The binder covers a mostly helical face of an Hpt domain-containing protein from Phenylobacterium. Here the target's N-terminal helix and a later helix form a strip of hydrophobic side chains, with arginines, a histidine and threonines around it.

Target sequence: MDDALVEVRRQFRQRCSGDLRALRSAMREPRGIAATSFQTMVHRISGIAGTLGFPELGAAAVEVDRDFSRDAEISLAGLQRLEIALAEVAEPPGDLSAR

Starting binder: SNSLEFVLEAFKGTFGKEKMEEKVKEIDKVEEIPEEIKKELKEVLEEMIKDPGNKEAFIKFLLLLINNDDVFVFVFP

This is the structural model for those sequences.
Amino acid sequence: MDDALVEVRRQFRQRCSGDLRALRSAMREPRGIAATSFQTMVHRISGIAGTLGFPELGAAAVEVDRDFSRDAEISLAGLQRLEIALAEVAEPPGDLSAR
Amino acid sequence: SNSLEFVLEAFKGTFGKEKMEEKVKEIDKVEEIPEEIKKELKEVLEEMIKDPGNKEAFIKFLLLLINNDDVFVFVFP
Repeated sequence: MDDALVEVRRQFRQRCSGDLRALRSAMREPRGIAATSFQTMVHRISGIAGTLGFPELGAAAVEVDRDFSRDAEISLAGLQRLEIALAEVAEPPGDLSAR
Repeated sequence: SNSLEFVLEAFKGTFGKEKMEEKVKEIDKVEEIPEEIKKELKEVLEEMIKDPGNKEAFIKFLLLLINNDDVFVFVFP
């Protein structure tokens, strides 16, 4: 059993709450998804989420990250997939006991 | 879910000693990264170069990556 990797995942999930807020903000702003900070956020998630055991989040982020890399139009559907996946990861485990 | 051993072996297959040595040489040139974080990243990379199976160093490396976007971009541009 690896308690340290559990802590890495915990910190990753905790950061995903902020990432979710940043994504939602970027989707509301006309130039929000073009911001370097948003692209960097997506790049980080795409590179590590699957490895840490969050494969759907990783897959969603990879598709958006590839769109940035190809200078392609970023689809609303791709952003919405990423939002749903972020929300699922960001949900604290304690919600199961409370709800 | 992936075990630490699986994650470490996957990492070693894609980010080897030579690339780690390159990053150690380059890190002092990156102004975007705070000096304390540069020092920590350098120490962690040097330990991983010395002992690629060092799980404690690898965990510290992962924590640096997930908590510092500028570090992530430097390591995986």

All structures and outcomes here are model predictions, plausible but never measured.

At the start, the binder's fourth helix lays I59, L62, L63, L65 and I66 along a patch made of target A4, L5, V8, Q11, F12 and I48. From its fifth helix, F72 rests on target H43, R44 and G47, and D69 pairs with target R15 and R44. Each round mutates the best binder so far, the incumbent, and is compared with it.

Round 1 tries D69E/F76E, which is predicted to destabilize the complex. The longer E69 keeps the salt bridge to target R15 but loses the one to R44. E76 hydrogen bonds to and leans on target H43, where F76 used its backbone. The lost charge pair may matter, but the two mutations can't be separated. The starting design stays.

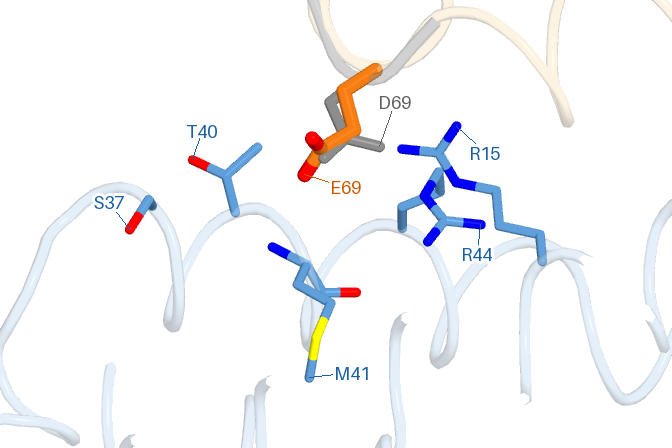
D69E near target R15, T40 and R44, with the old side chain gray, the new one orange and target residues blue. These views use one predicted model apiece and draw its polar contacts as dashes; the text goes by what most predictions agree on, which may be fewer bonds.

In round 2, with D69S/V73A, the modelled interaction gets stronger. S69 gives up the salt bridges, yet still touches target T40 and hydrogen bonds to R44, while A73 lets go of T40. Binder F72 now reaches target I48, and the backbone of binder I66 switches its hydrogen bond from target R15 to R44. Smaller side chains may let this helix settle more snugly. Both mutations are carried forward.

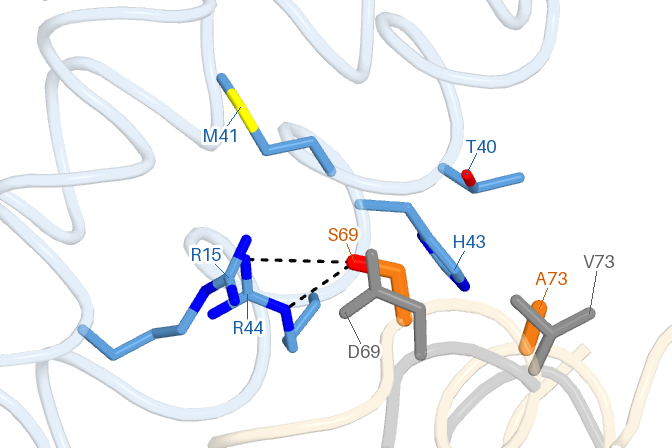
D69S/V73A beside target R15, T40, H43 and R44.

Round 3 brings L4Q/L62K and is predicted to destabilize the complex severely. In the incumbent, binder L4 lies against target A4 and L5, and binder L62 against V8. The variant has no reliable docked position, so its contacts can't be read. Putting an amide and a charge against nonpolar groups probably costs water contacts with little in return. The pair is dropped.

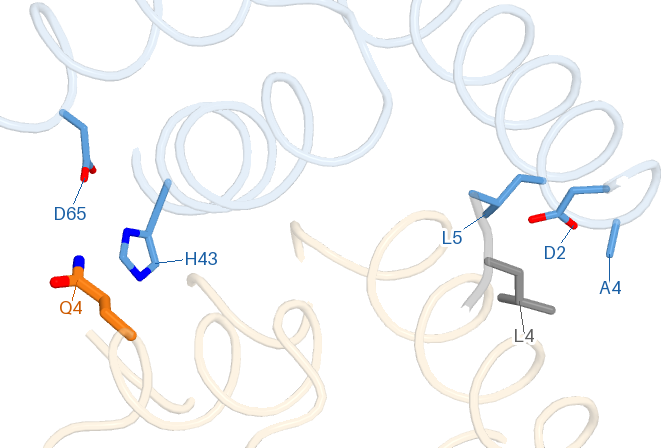
L4Q, with the variant laid onto the earlier design's pose, near target D2, A4 and L5.

Round 4 is I66S/N68H, and the modelled interaction becomes much weaker. I66 fills the space among target V8, Q11, F12 and I48, whereas serine retains only the backbone hydrogen bond to R44. Binder F72 also slips off target I48. Position 68 just grazes target R44 either way, so the emptied hydrophobic site is the likelier cause. Neither mutation is kept.

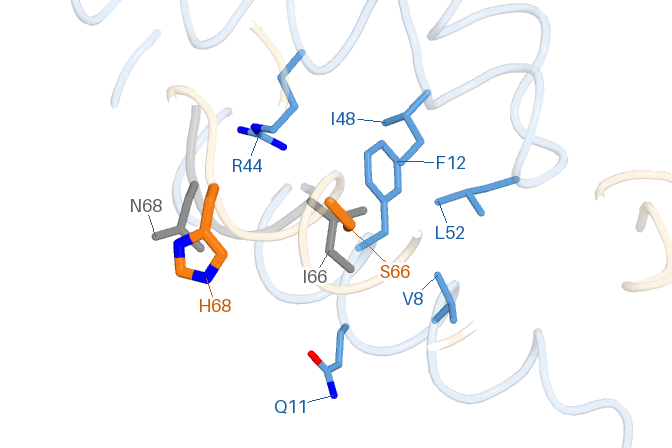
I66S/N68H with target V8, Q11, F12, R44 and I48.

With S3N/L4K/E5Q/I66T, round 5 is predicted to destabilize the complex strongly. Threonine branches like isoleucine but is shorter and polar, and of the old packing partners it holds only target F12. K4 loses the leucine's contacts with target A4 and L5, and binder N2 loses its hydrogen bonds to target R9 and T51. Positions 3 and 5 have little contact before or after. The damage plausibly comes from both hydrophobic sites, and the incumbent stands.

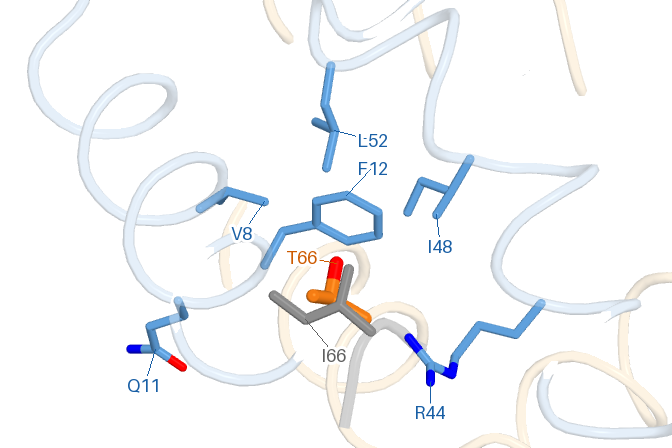
I66T among target V8, Q11, F12 and I48.

Round 6 tests I59V/F72Q, and the modelled interaction weakens sharply. V59 touches target A4 just as isoleucine does. The F72 ring, though, spans target H43, R44, G47 and I48, and glutamine reaches only R44. Glycine has no side chain, so it leaves a flat spot on a helix that a ring can cover well and a flexible amide probably can't. The variant is discarded.

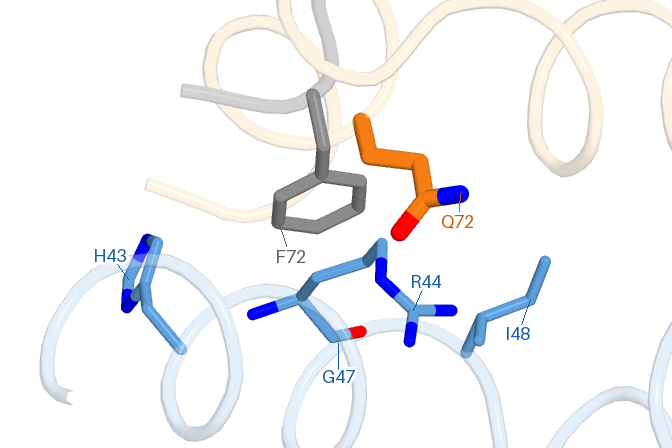
F72Q facing target H43, R44, G47 and I48.

Round 7, N2I/E56K/I59V/F72Y, leaves the predicted stability about the same. Y72 preserves the phenylalanine's contacts. I2 exchanges hydrogen bonds to target R9 and T51 for packing against L5, V59 only brushes target A4 and V8, and position 56 stays off the interface. Since I59V is tolerated in this company, F72Q looks like the main problem in round 6. The incumbent is unchanged.

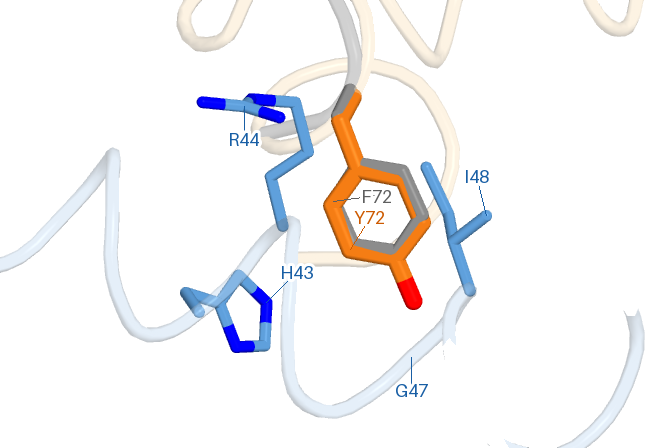
F72Y against target H43, R44, G47 and I48.

Round 8 combines S3T/T14R/E32Q/F72Y and is predicted to stabilize the complex. T14 has no lasting contact, but the long arginine reaches the backbone of target G47 and hydrogen bonds to it. Binder F11 also comes to rest on target T51. Y72 covers the same residues as F72, T3 still skims target L5, and Q32 makes no contact. R14 is the most visible gain, though it isn't tested alone. This set becomes the incumbent.

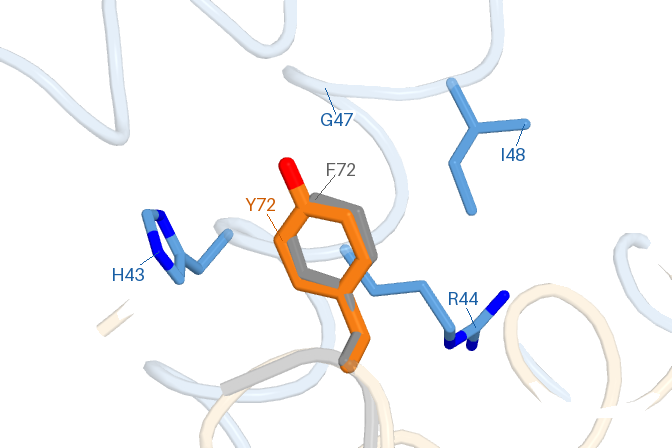
F72Y alongside target H43, R44, G47 and I48.

For round 9 the mutations are L4M/F6N/A10S/Y72N, and the modelled interaction is far weaker. N72 touches only target R44, echoing the glutamine. Binder V7 and F11 both come off target T51, and binder I66 leaves I48. M4 gains contacts with target M1, D2 and L5, evidently without making up the difference, while N6 and S10 make none that last. Nothing is carried forward.

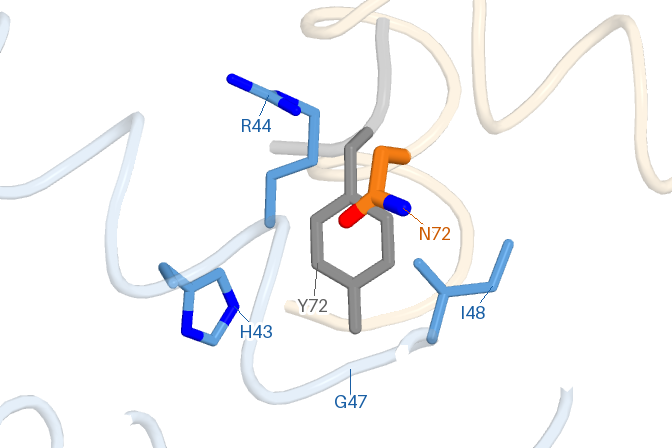
Y72N near target H43, R44, G47 and I48.

Round 10 introduces R14N/S69Q/Y72S/P77L, predicted to destabilize the complex heavily. S72 hydrogen bonds to target R44 but abandons H43, G47 and I48. N14 no longer reaches target G47, and Q69 trades the serine's hydrogen bond and T40 contact for packing on target R15 and R44. Position 77 stays marginal. With several contacts lost together, the blame can't be assigned, and the incumbent remains.

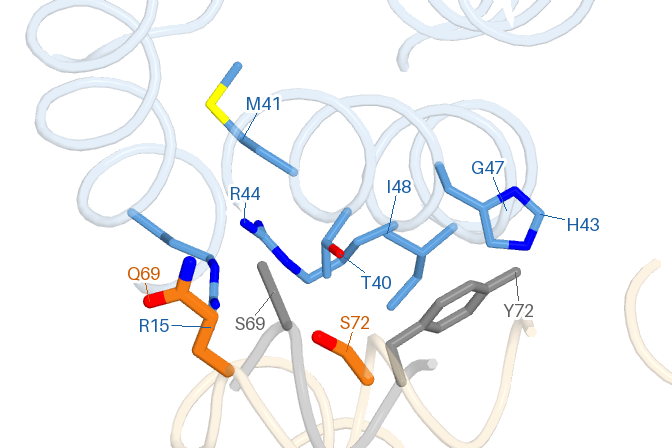
Y72S and S69Q with target R15, T40, H43, R44, G47 and I48.

N2D/I66Q follows in round 11, and the modelled interaction gets much weaker. Q66 still touches target V8 and F12 and even adds hydrogen bonds, to the V8 backbone and from its own backbone to R15, but it loses Q11 and I48. Binder D2 drops the hydrogen bond to target R9, and binder V7 leaves target L5 and T51. Extra polar bonds seem a poor substitute for hydrophobic fit here. The pair is rejected.

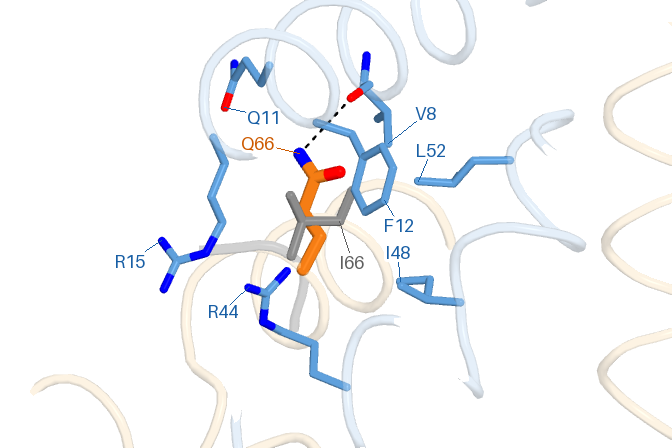
I66Q amid target V8, Q11, F12, R15 and I48.

Round 12 tries F6H/A10F/R14Y/F76I, with a large predicted destabilization of the complex. I76 keeps the hydrogen bond to target H43, as a backbone interaction can. Y14 loses the bond to target G47, H6 makes no stable contact, and the bulky F10 merely skims G47 and T51. Binder V7 and F11 lose target L5 and T51 respectively, suggesting that the first helix sits less well. The incumbent holds.

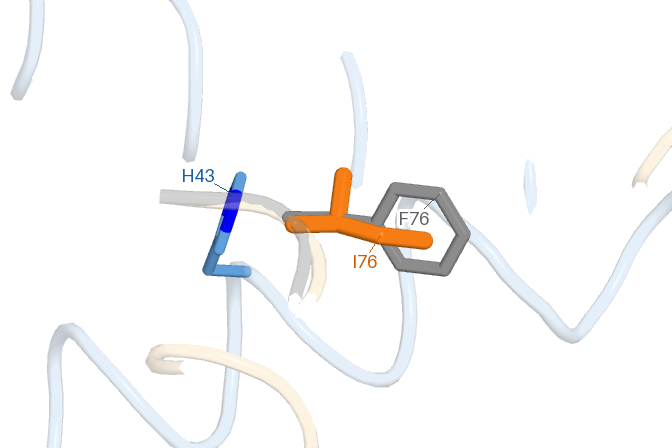
F76I next to target H43.

Under R14E/L63R in round 13, the modelled interaction weakens. Glutamate can't donate the hydrogen bond that arginine gives to the target G47 backbone. R63 stays on target Q11 but loses the leucine's contact with V8, and binder N67 loses its hydrogen bond to Q11. Either mutation could account for the decline, and neither is kept.

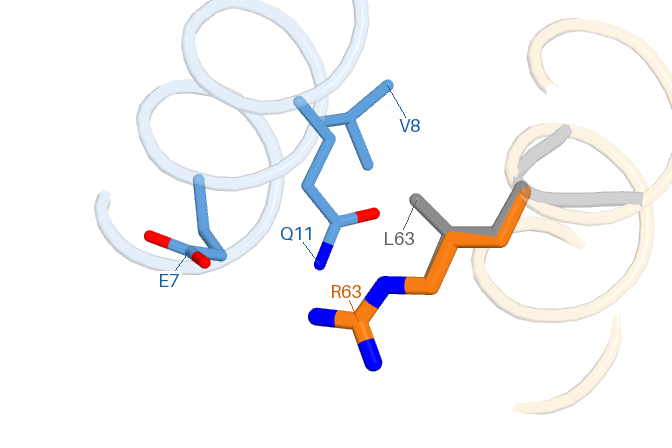
L63R by target E7, V8 and Q11.

Round 14 uses N2T/S69Y and is predicted to destabilize the complex greatly. Y69 spreads over target T40, M41 and R44 but lacks the serine's hydrogen bond to R44. T2 loses the backbone bond to target R9 and hardly touches anything. The contacts don't explain so large a drop, although every residue larger than aspartate tried at 69 has come in a losing variant. The incumbent stays.

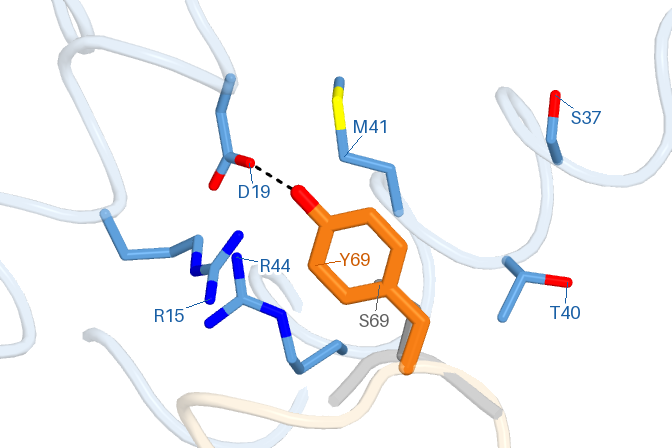
S69Y near target R15, T40, M41 and R44.

R14P/L62M, in round 15, makes the modelled interaction weaker. Proline removes the hydrogen bond to target G47 and may also strain the binder's first helix. M62 is still hydrophobic, but it replaces leucine's firm contact with target V8 by glancing ones with V8, I48 and L52. Both are set aside.

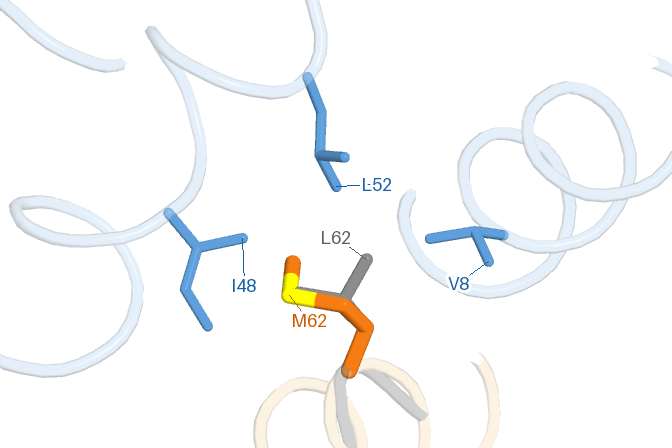
L62M with target V8, I48 and L52.

Round 16 makes N2V/G16P, which is predicted to stabilize the complex. V2 gives up the backbone hydrogen bond to target R9 and nestles against L5 and L52. Binder V7 also gains target L52, and binder I66 gains R15. The valine probably extends the hydrophobic interface, though isoleucine here, in round 7's mixture, brought no net gain. P16 has no lasting target contact but could help by stiffening its loop. Both enter the incumbent.

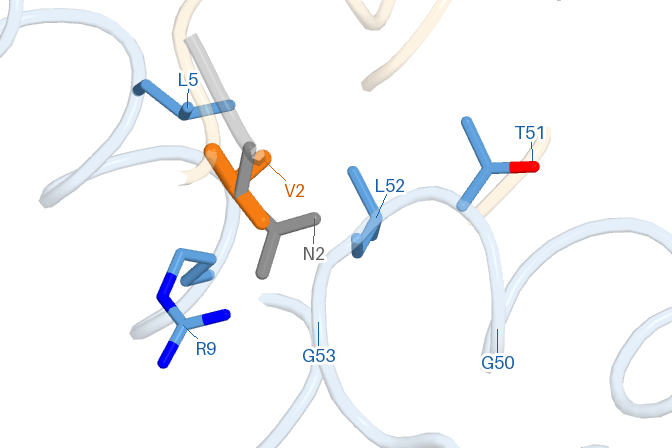
N2V among target L5, R9, T51 and L52.

Round 17 applies F6G/R14N/L65V/Y72A, and the modelled interaction weakens dramatically. A72 holds only target R44, leaving the flat patch uncovered, and N14 again misses target G47. G6 loses a faint contact with target T51 and may loosen the first helix, whose V7 and F11 come off target L52 and T51. V65, like the leucine, only brushes target R44 and I48. These mutations are dropped.

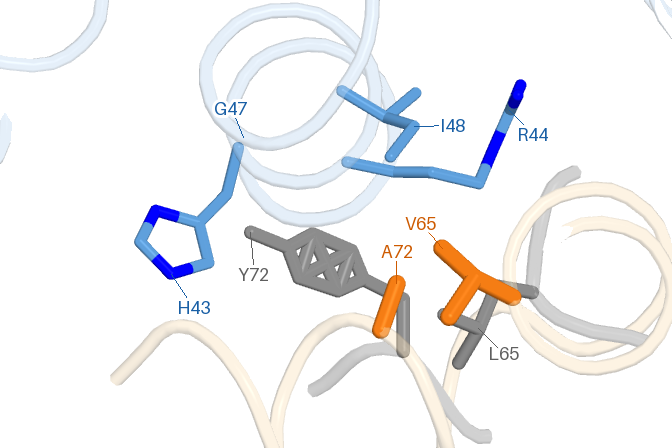
Y72A and L65V with target H43, R44, G47 and I48.

The best design overall is the one from round 16, carrying N2V/S3T/T14R/G16P/E32Q/D69S/F72Y/V73A. Its modelled interaction is far stronger than that of the start, and its interface is predicted with confidence.

Final binder: SVTLEFVLEAFKGRFPKEKMEEKVKEIDKVEQIPEEIKKELKEVLEEMIKDPGNKEAFIKFLLLLINNSDVYAFVFP

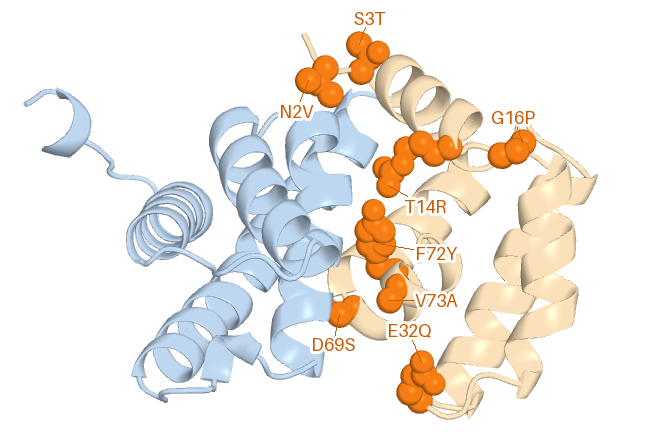
The final complex, with the target pale blue, the binder pale orange and side chains that differ from the start as orange spheres.

What the predictions favor against this target is continuous hydrophobic cover, anchored at binder positions 66 and 72. Position 66 wants an aliphatic side chain like isoleucine in the site around target F12, I48 and L52. Position 72 wants an aromatic ring, phenylalanine or tyrosine, across target H43, R44, G47 and I48. Leucines at binder 62 and 63 cover target V8, while V2, V7 and F11 extend the cover over target L5, L52 and T51.

At the rim, the favored designs have small residues at 69 and 73, with S69 hydrogen bonding to target R44, and an arginine at 14 reaching the target G47 backbone. Because mutations always came in groups, these preferences are inferences. The predictions argue against polar or small replacements at 66 and 72, charges at 4, 62 and 63, bulk at 69, and giving up hydrophobic packing for an extra hydrogen bond.